# Designing a nanobody against a DUF2493 domain

This site posed a problem of mixed chemistry. A helix and a neighbouring strand presented nonpolar side chains among charged ones, together with backbone groups that needed hydrogen-bond partners. A binder had to cover the greasy surface without stranding polar groups away from water.

The target was a DUF2493 domain-containing protein from Eubacteriales: MQKKRREKAVKLAIVGSRTMGEEFYELLEKNVPNGVTTILSGGAKGADSLARRVAQERKIPLEEILPNYKIFGKMAPIVRNREIVQKADLVLCLWDGASPGTRNVIALCMELNKPFQLLEPEL

The starting binder was a 126-residue nanobody: EVQLLESGGGLVQAGDSLRLSCAASGRTFRGRIMGWFRQAPGKEREFVAAIFGGDGSTYYADSVKGRFTISRDNAKNTVYLQMNSLKPEDTAIYYCAAIPLGVIIPPNGPDGNLYWGQGTQVTVSS

Backbone model:
Amino acid sequence: MQKKRREKAVKLAIVGSRTMGEEFYELLEKNVPNGVTTILSGGAKGADSLARRVAQERKIPLEEILPNYKIFGKMAPIVRNREIVQKADLVLCLWDGASPGTRNVIALCMELNKPFQLLEPEL
Amino acid sequence: EVQLLESGGGLVQAGDSLRLSCAASGRTFRGRIMGWFRQAPGKEREFVAAIFGGDGSTYYADSVKGRFTISRDNAKNTVYLQMNSLKPEDTAIYYCAAIPLGVIIPPNGPDGNLYWGQGTQVTVSS
Repeated sequence: MQKKRREKAVKLAIVGSRTMGEEFYELLEKNVPNGVTTILSGGAKGADSLARRVAQERKIPLEEILPNYKIFGKMAPIVRNREIVQKADLVLCLWDGASPGTRNVIALCMELNKPFQLLEPEL
Repeated sequence: EVQLLESGGGLVQAGDSLRLSCAASGRTFRGRIMGWFRQAPGKEREFVAAIFGGDGSTYYADSVKGRFTISRDNAKNTVYLQMNSLKPEDTAIYYCAAIPLGVIIPPNGPDGNLYWGQGTQVTVSS
């Protein structure tokens, strides 16, 4: 009799700067590991649009976690970023070296002991 | 390769200040994110502070906000942790860490891709 093993769920957060256009898709896509079962993103432009494309091309379910301004007001993006990091098994950060939102995610990964990978475009 | 060397630890009394230094060597360590972590006996390593190489933005764990200051000197390839108003619960081995590009970084795992120093002991007596 063969033993069946359940596939582990692996949630990959893809986050990054709003300045990350389609020219950075190849950098992002080649760093997405095999075995990802869900992609998490923030639902914005730039890196989040690239996350949407990765999910579409690899046929991986996408969960977009949007800020709840009605409940959290000005803190909504910060609260949303924490939720993304908490839910993820791994965080890919596509960062332009400047954007404060992506810095916040990197800091949260360190604070919450969440594995992450930092991708910076050349030039 | 990057090598990190922490210094400046010691035995102090509660309320004292102490400054830790982390000298980095190696050719790939520029414009990167540096951090301090600490490990108290019987506990996992925990995040203390980080500094981002681009604009110098800093982040702190809640337990040290307002008391600790992270800074860096790019000319010396050195990161500092100024620790003021020390408490007995700050007693730990303090580790400097570097965050490389393109590798997975498990901040608290033994198999992490963070480059860690040897650590420097800070002991705060009451």

Every structure and binding outcome described here came from computation, and none was measured. Numbering runs sequentially along each chain, without an antibody scheme.

At the start, the binder's framework and CDR2 lay against the target helix bearing R103, I106, M110 and E111, while CDR3 followed the target strand from F116 to L118. Each step changed the running best and was compared with it. All changes were made in the binder.

## 1. Y59->F and G102->S

This pair came out far behind in the prediction and was dropped. In CDR2, Y59 had rested on target N104 and A107; in CDR3, the backbone of G102 had hydrogen-bonded to target Q117 and L118. The variant had no reliable docking position. Serine may have crowded the backbone pairing, although loss of the tyrosine hydroxyl could also have mattered.

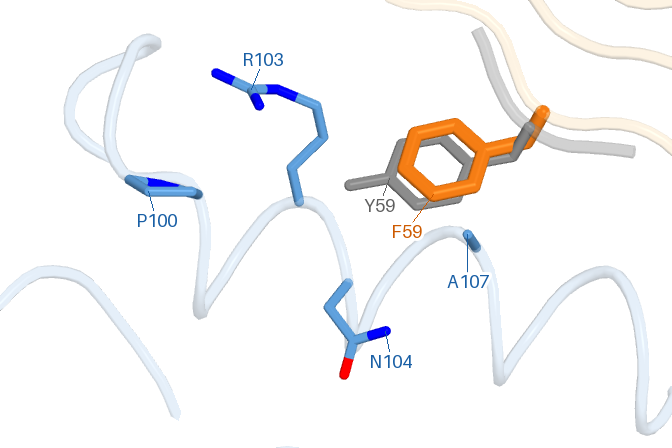
Y59->F near target R103, N104 and A107, with the old side chain gray, the new one orange and target residues blue. Throughout, dashed lines are the polar contacts of just the one model drawn; the description keeps to bonds found in a majority of the models.

## 2. V103->R

The prediction placed this CDR3 change about level with the running best, which stayed in place. Arginine, like valine, only grazed target F116, Q117 and L118, suggesting that its extra length and charge found little use. Elsewhere, binder Y59 lost contact with target N104.

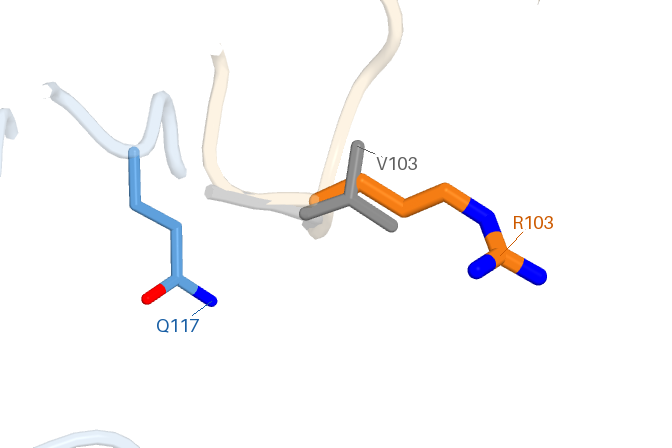
Binder V103->R beside target Q117.

## 3. D55->Y and P100->W

These changes fell far behind in the prediction and were discarded. D55 in CDR2 had formed a salt bridge with target R103, while P100 in CDR3 had only brushed target L118. No dependable complex emerged. Either removing the charge pair or replacing a rigid proline with bulky tryptophan could have been responsible.

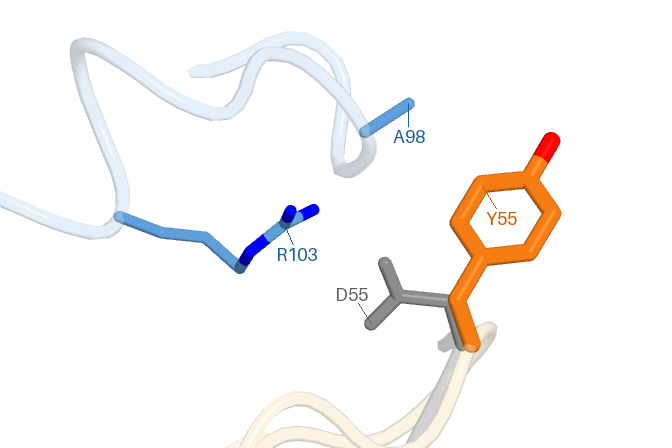
D55->Y laid onto the earlier design's pose, with target A98 and R103.

## 4. I33->E and P100->S

The variant trailed far behind in the prediction, so the starting design remained. I33 in CDR1 had packed against target I106, and binder P100 had lain at the fringe of target L118. The model could not place the new binder with confidence. A carboxylate would be a poor partner for isoleucine, and serine may also have loosened CDR3.

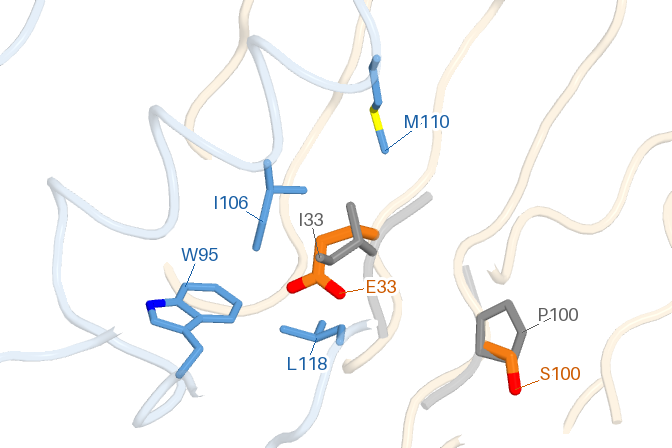
I33->E and P100->S with target W95, I106, M110 and L118.

## 5. Y59->H and L101->Y

Together these came out ahead in the prediction and became the running best. H59 kept the contact with target A107 but lost N104. In CDR3, leucine had covered target L118 and E120, and tyrosine also reached L119, plausibly because its ring offered a broader surface. Binder D62 also no longer sat near the like-charged target E111. Neither change could be credited separately.

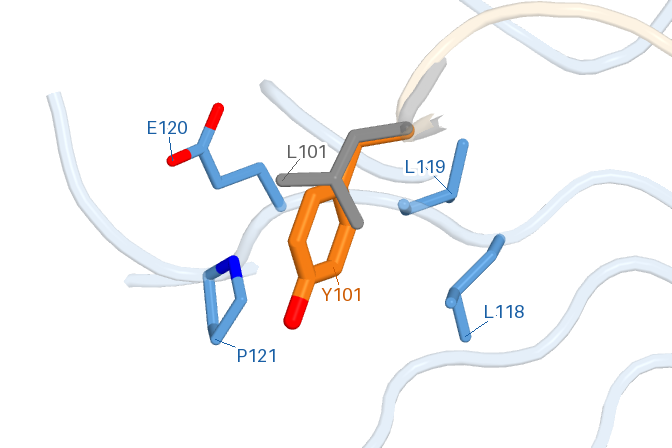
L101->Y beside target L118, L119, E120 and P121.

## 6. G102->D and I104->R

In the prediction this CDR3 pair landed far behind, and it was set aside. G102 had bonded to target Q117 and L118, and I104 had packed on target L90 and Q117; neither replacement held a steady contact. The binder shifted, with I105 giving up its backbone pairing and packing with target F116, roles taken over by binder N113 and L114. The charged side chains probably disrupted the loop's fit along the strand.

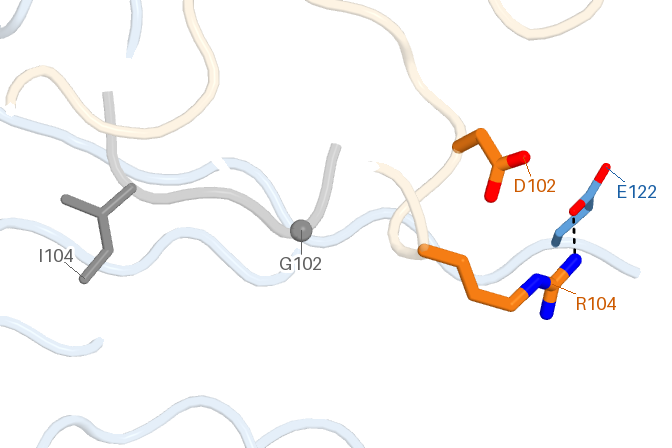
G102->D and I104->R near target E122, with the old binder laid onto the new pose.

## 7. I99->M and P107->A

The running best stayed, as this variant came out far behind in the prediction. Both original CDR3 residues had packed on target M110 and F116, and no trustworthy arrangement was found without them. Methionine and alanine are also nonpolar, so the shape and stiffness of isoleucine, proline or both may have mattered beyond greasiness.

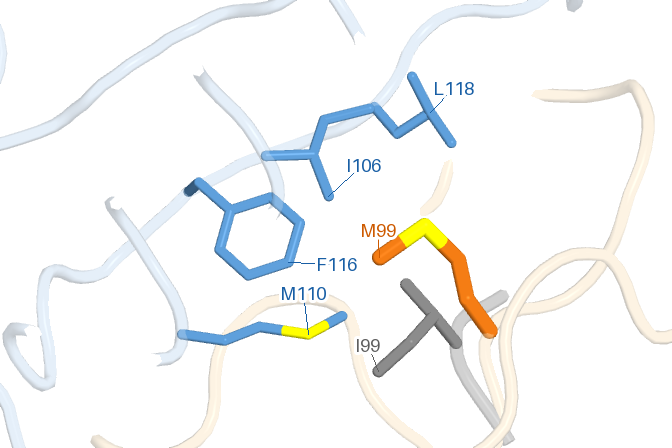
I99->M among target I106, M110, F116 and L118.

## 8. V103->R

Made on the design carrying H59 and Y101, this change finished neither ahead nor behind in the prediction and was not kept. Both side chains merely skimmed target F116, Q117 and L118. Arginine again appeared to have no useful partner.

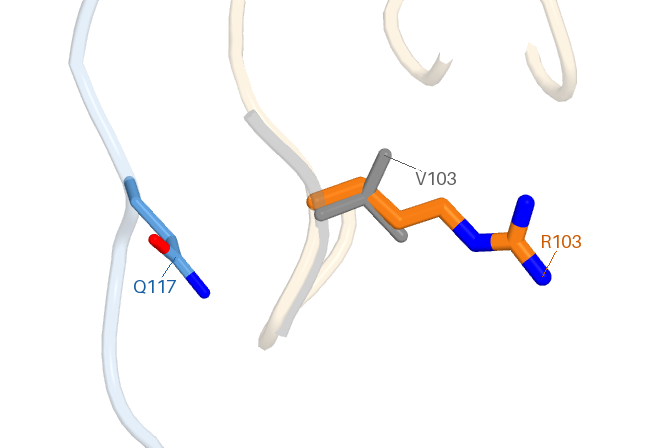
Binder V103->R next to target Q117.

## 9. H59->Y and Y101->K

This combination came out behind in the prediction and was dropped. Tyrosine at binder position 59 packed on target A107 just as histidine had. Lysine, however, gave up the ring's coverage of target L118, L119 and E120 and only brushed E120. The lost packing was the likelier cause, since an opposite charge near that glutamate yielded no salt bridge.

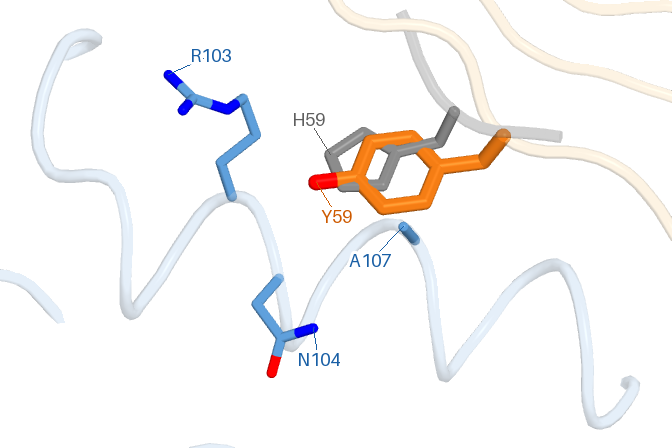
H59->Y with target R103, N104 and A107.

## 10. F52->Y and Y101->D

The prediction put these changes far behind, leaving the running best unaltered. F52 in CDR2 had nestled against target W95, R103 and I106, and Y101 against target L118 to E120. The variant lacked a convincing bound position. The added hydroxyl may have been awkward to bury, while aspartate removed a ring and could have repelled target E120.

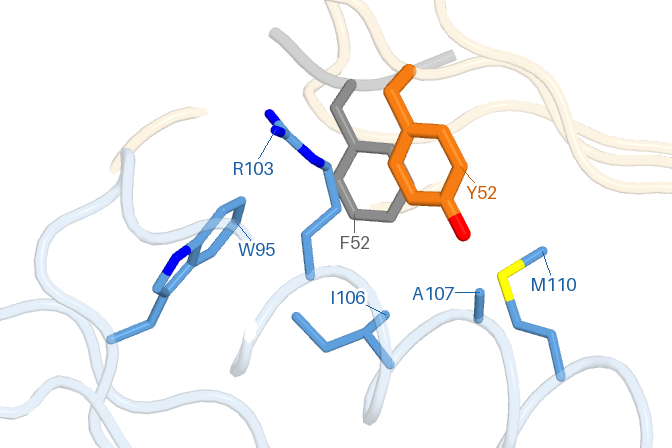
F52->Y among target W95, R103, I106, A107 and M110.

## 11. I104->M and P107->E

This variant also ended far behind in the prediction and was discarded. Methionine retained isoleucine's contact with target Q117 but not with L90. Glutamate made no lasting contact where proline had packed on target M110 and F116. A charge probably suited that nonpolar patch poorly, though the methionine may have shared the blame.

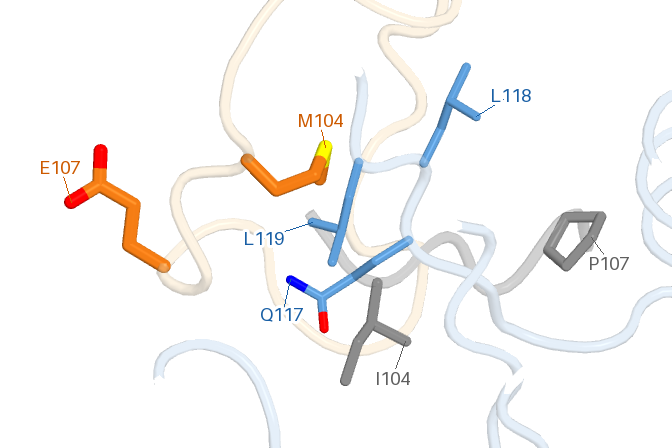
I104->M and P107->E with target Q117, L118 and L119, the old binder laid onto the new pose.

## 12. S57->G

This single CDR2 change came out ahead in the prediction and was carried forward. Serine had packed against and hydrogen-bonded to target R103, which glycine scarcely touched. Nearby, binder D55 gained packing on target W95 and R103 and a backbone hydrogen bond with target G97, while binder I33 lost contact with target I106. Glycine may have let the loop settle more favorably, outweighing the bond it gave up.

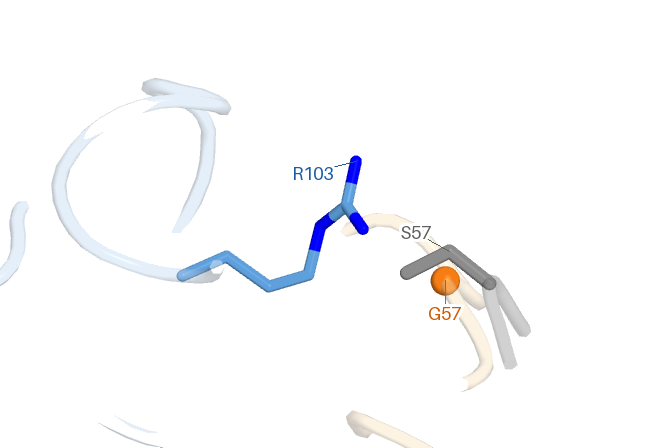
S57->G beside target R103.

## 13. G54->T and Y101->R

The pair slipped behind in the prediction and was not retained. In CDR2, threonine packed on target G97 and bonded to its backbone, where glycine had hardly reached, but binder D55 lost its own bond to G97. Arginine kept none of tyrosine's steady contacts with target L118 to E120. CDR3 contacts also rearranged, with binder I104 pairing with target F116 and binder I99 leaving it. The new contacts apparently did not repay the losses.

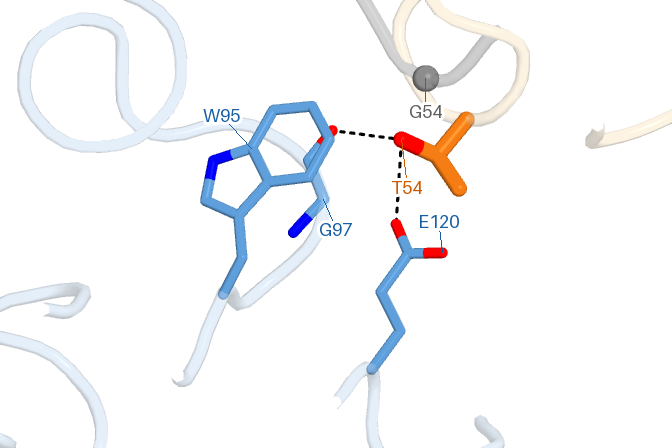
G54->T with target W95, G97 and E120.

## 14. V103->R

On the design that now included G57, this change came out behind in the prediction and was rejected. Arginine still made only glancing contact with target F116, Q117 and L118, as valine had. Binder N108 lost its backbone hydrogen bond to target N113, but the local contacts did not explain why the outcome differed this time.

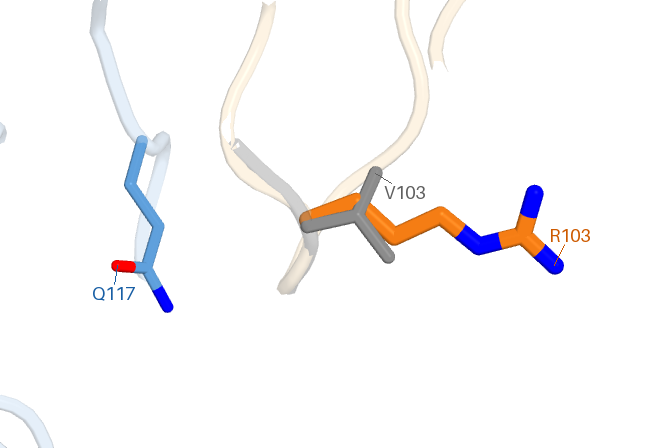
Binder V103->R near target Q117.

## 15. P106->R and N108->S

These CDR3 changes moved ahead in the prediction, giving a new running best. Arginine packed on target P115, which proline had only grazed, and serine preserved asparagine's hydrogen bonds to target N113. Binder P107 moved off target P115 and onto M110 and F116, while binder I99 gained target L118. The pair seemed to seat the loop better on the nonpolar patch.

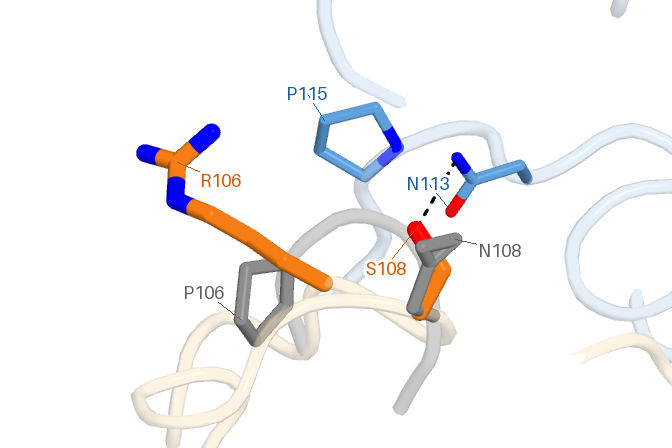
P106->R and N108->S with target N113 and P115.

## 16. Y101->N and P107->D

The prediction left this pair far behind, and it was dropped. Y101 had covered target L118 to E120, while P107 had sat among target M110, N113, K114 and F116. No credible complex was obtained with the replacements. Small polar side chains probably served poorly where both rings had provided packing.

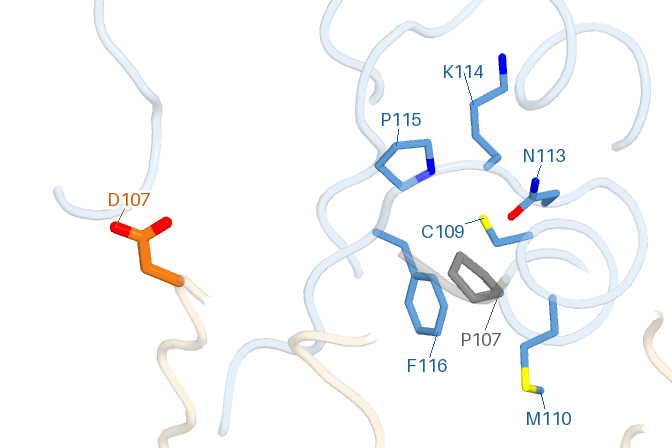
P107->D laid onto the earlier design's pose, with target M110, N113, K114, P115 and F116.

## 17. S108->Y and G109->D

This CDR3 pair came out ahead in the prediction and was kept. Tyrosine lost serine's side-chain hydrogen bond to target N113 but kept the backbone one, packed on N113 and bonded to the backbone of target E111. Binder position 109 had no steady contact before or after, while framework F37 gained packing on target M110. Tyrosine's reach offered the more visible explanation, although an indirect effect of aspartate remained possible.

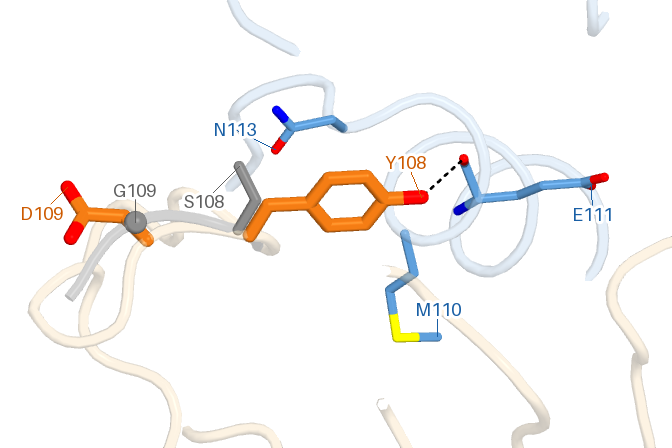
S108->Y and G109->D with target M110, E111 and N113.

## What the predictions favor at this site

The best design came from step 17. It carried S57->G, Y59->H, L101->Y, P106->R, N108->Y and G109->D, and finished far ahead of the start in the prediction, with a confidently modelled interface.

Its sequence was: EVQLLESGGGLVQAGDSLRLSCAASGRTFRGRIMGWFRQAPGKEREFVAAIFGGDGGTHYADSVKGRFTISRDNAKNTVYLQMNSLKPEDTAIYYCAAIPYGVIIRPYDPDGNLYWGQGTQVTVSS

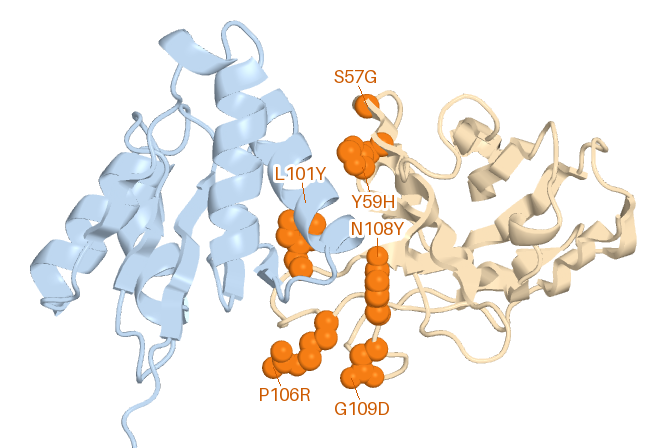
The whole final complex, with the target pale blue, the binder pale orange and side chains that differ from the start as orange spheres.

The predictions favored nonpolar cover for target I106, M110 and F116, supplied by binder I33, F37, F47, F52, I99, I105 and P107. Along the target strand, they favored backbone pairing through binder G102 and I105, with I104 packed on target L90 and Q117.

At the edges, the favored design placed an aromatic ring at binder position 101 over target L118 to E120, and R106 against target P115. Binder H59 and Y108 combined packing with hydrogen bonds to target E111, and flexible glycine was preferred to serine at binder position 57. Only that glycine's benefit was isolated by a single change.

The predictions argued against charged or small polar side chains at binder position 101, and against replacing binder P100, G102, I104 or P107, though all those changes were tested in pairs. Arginine at binder position 103 never helped. Overall, they favored close nonpolar packing and an undisturbed backbone pairing, with added charge kept away from the nonpolar centre.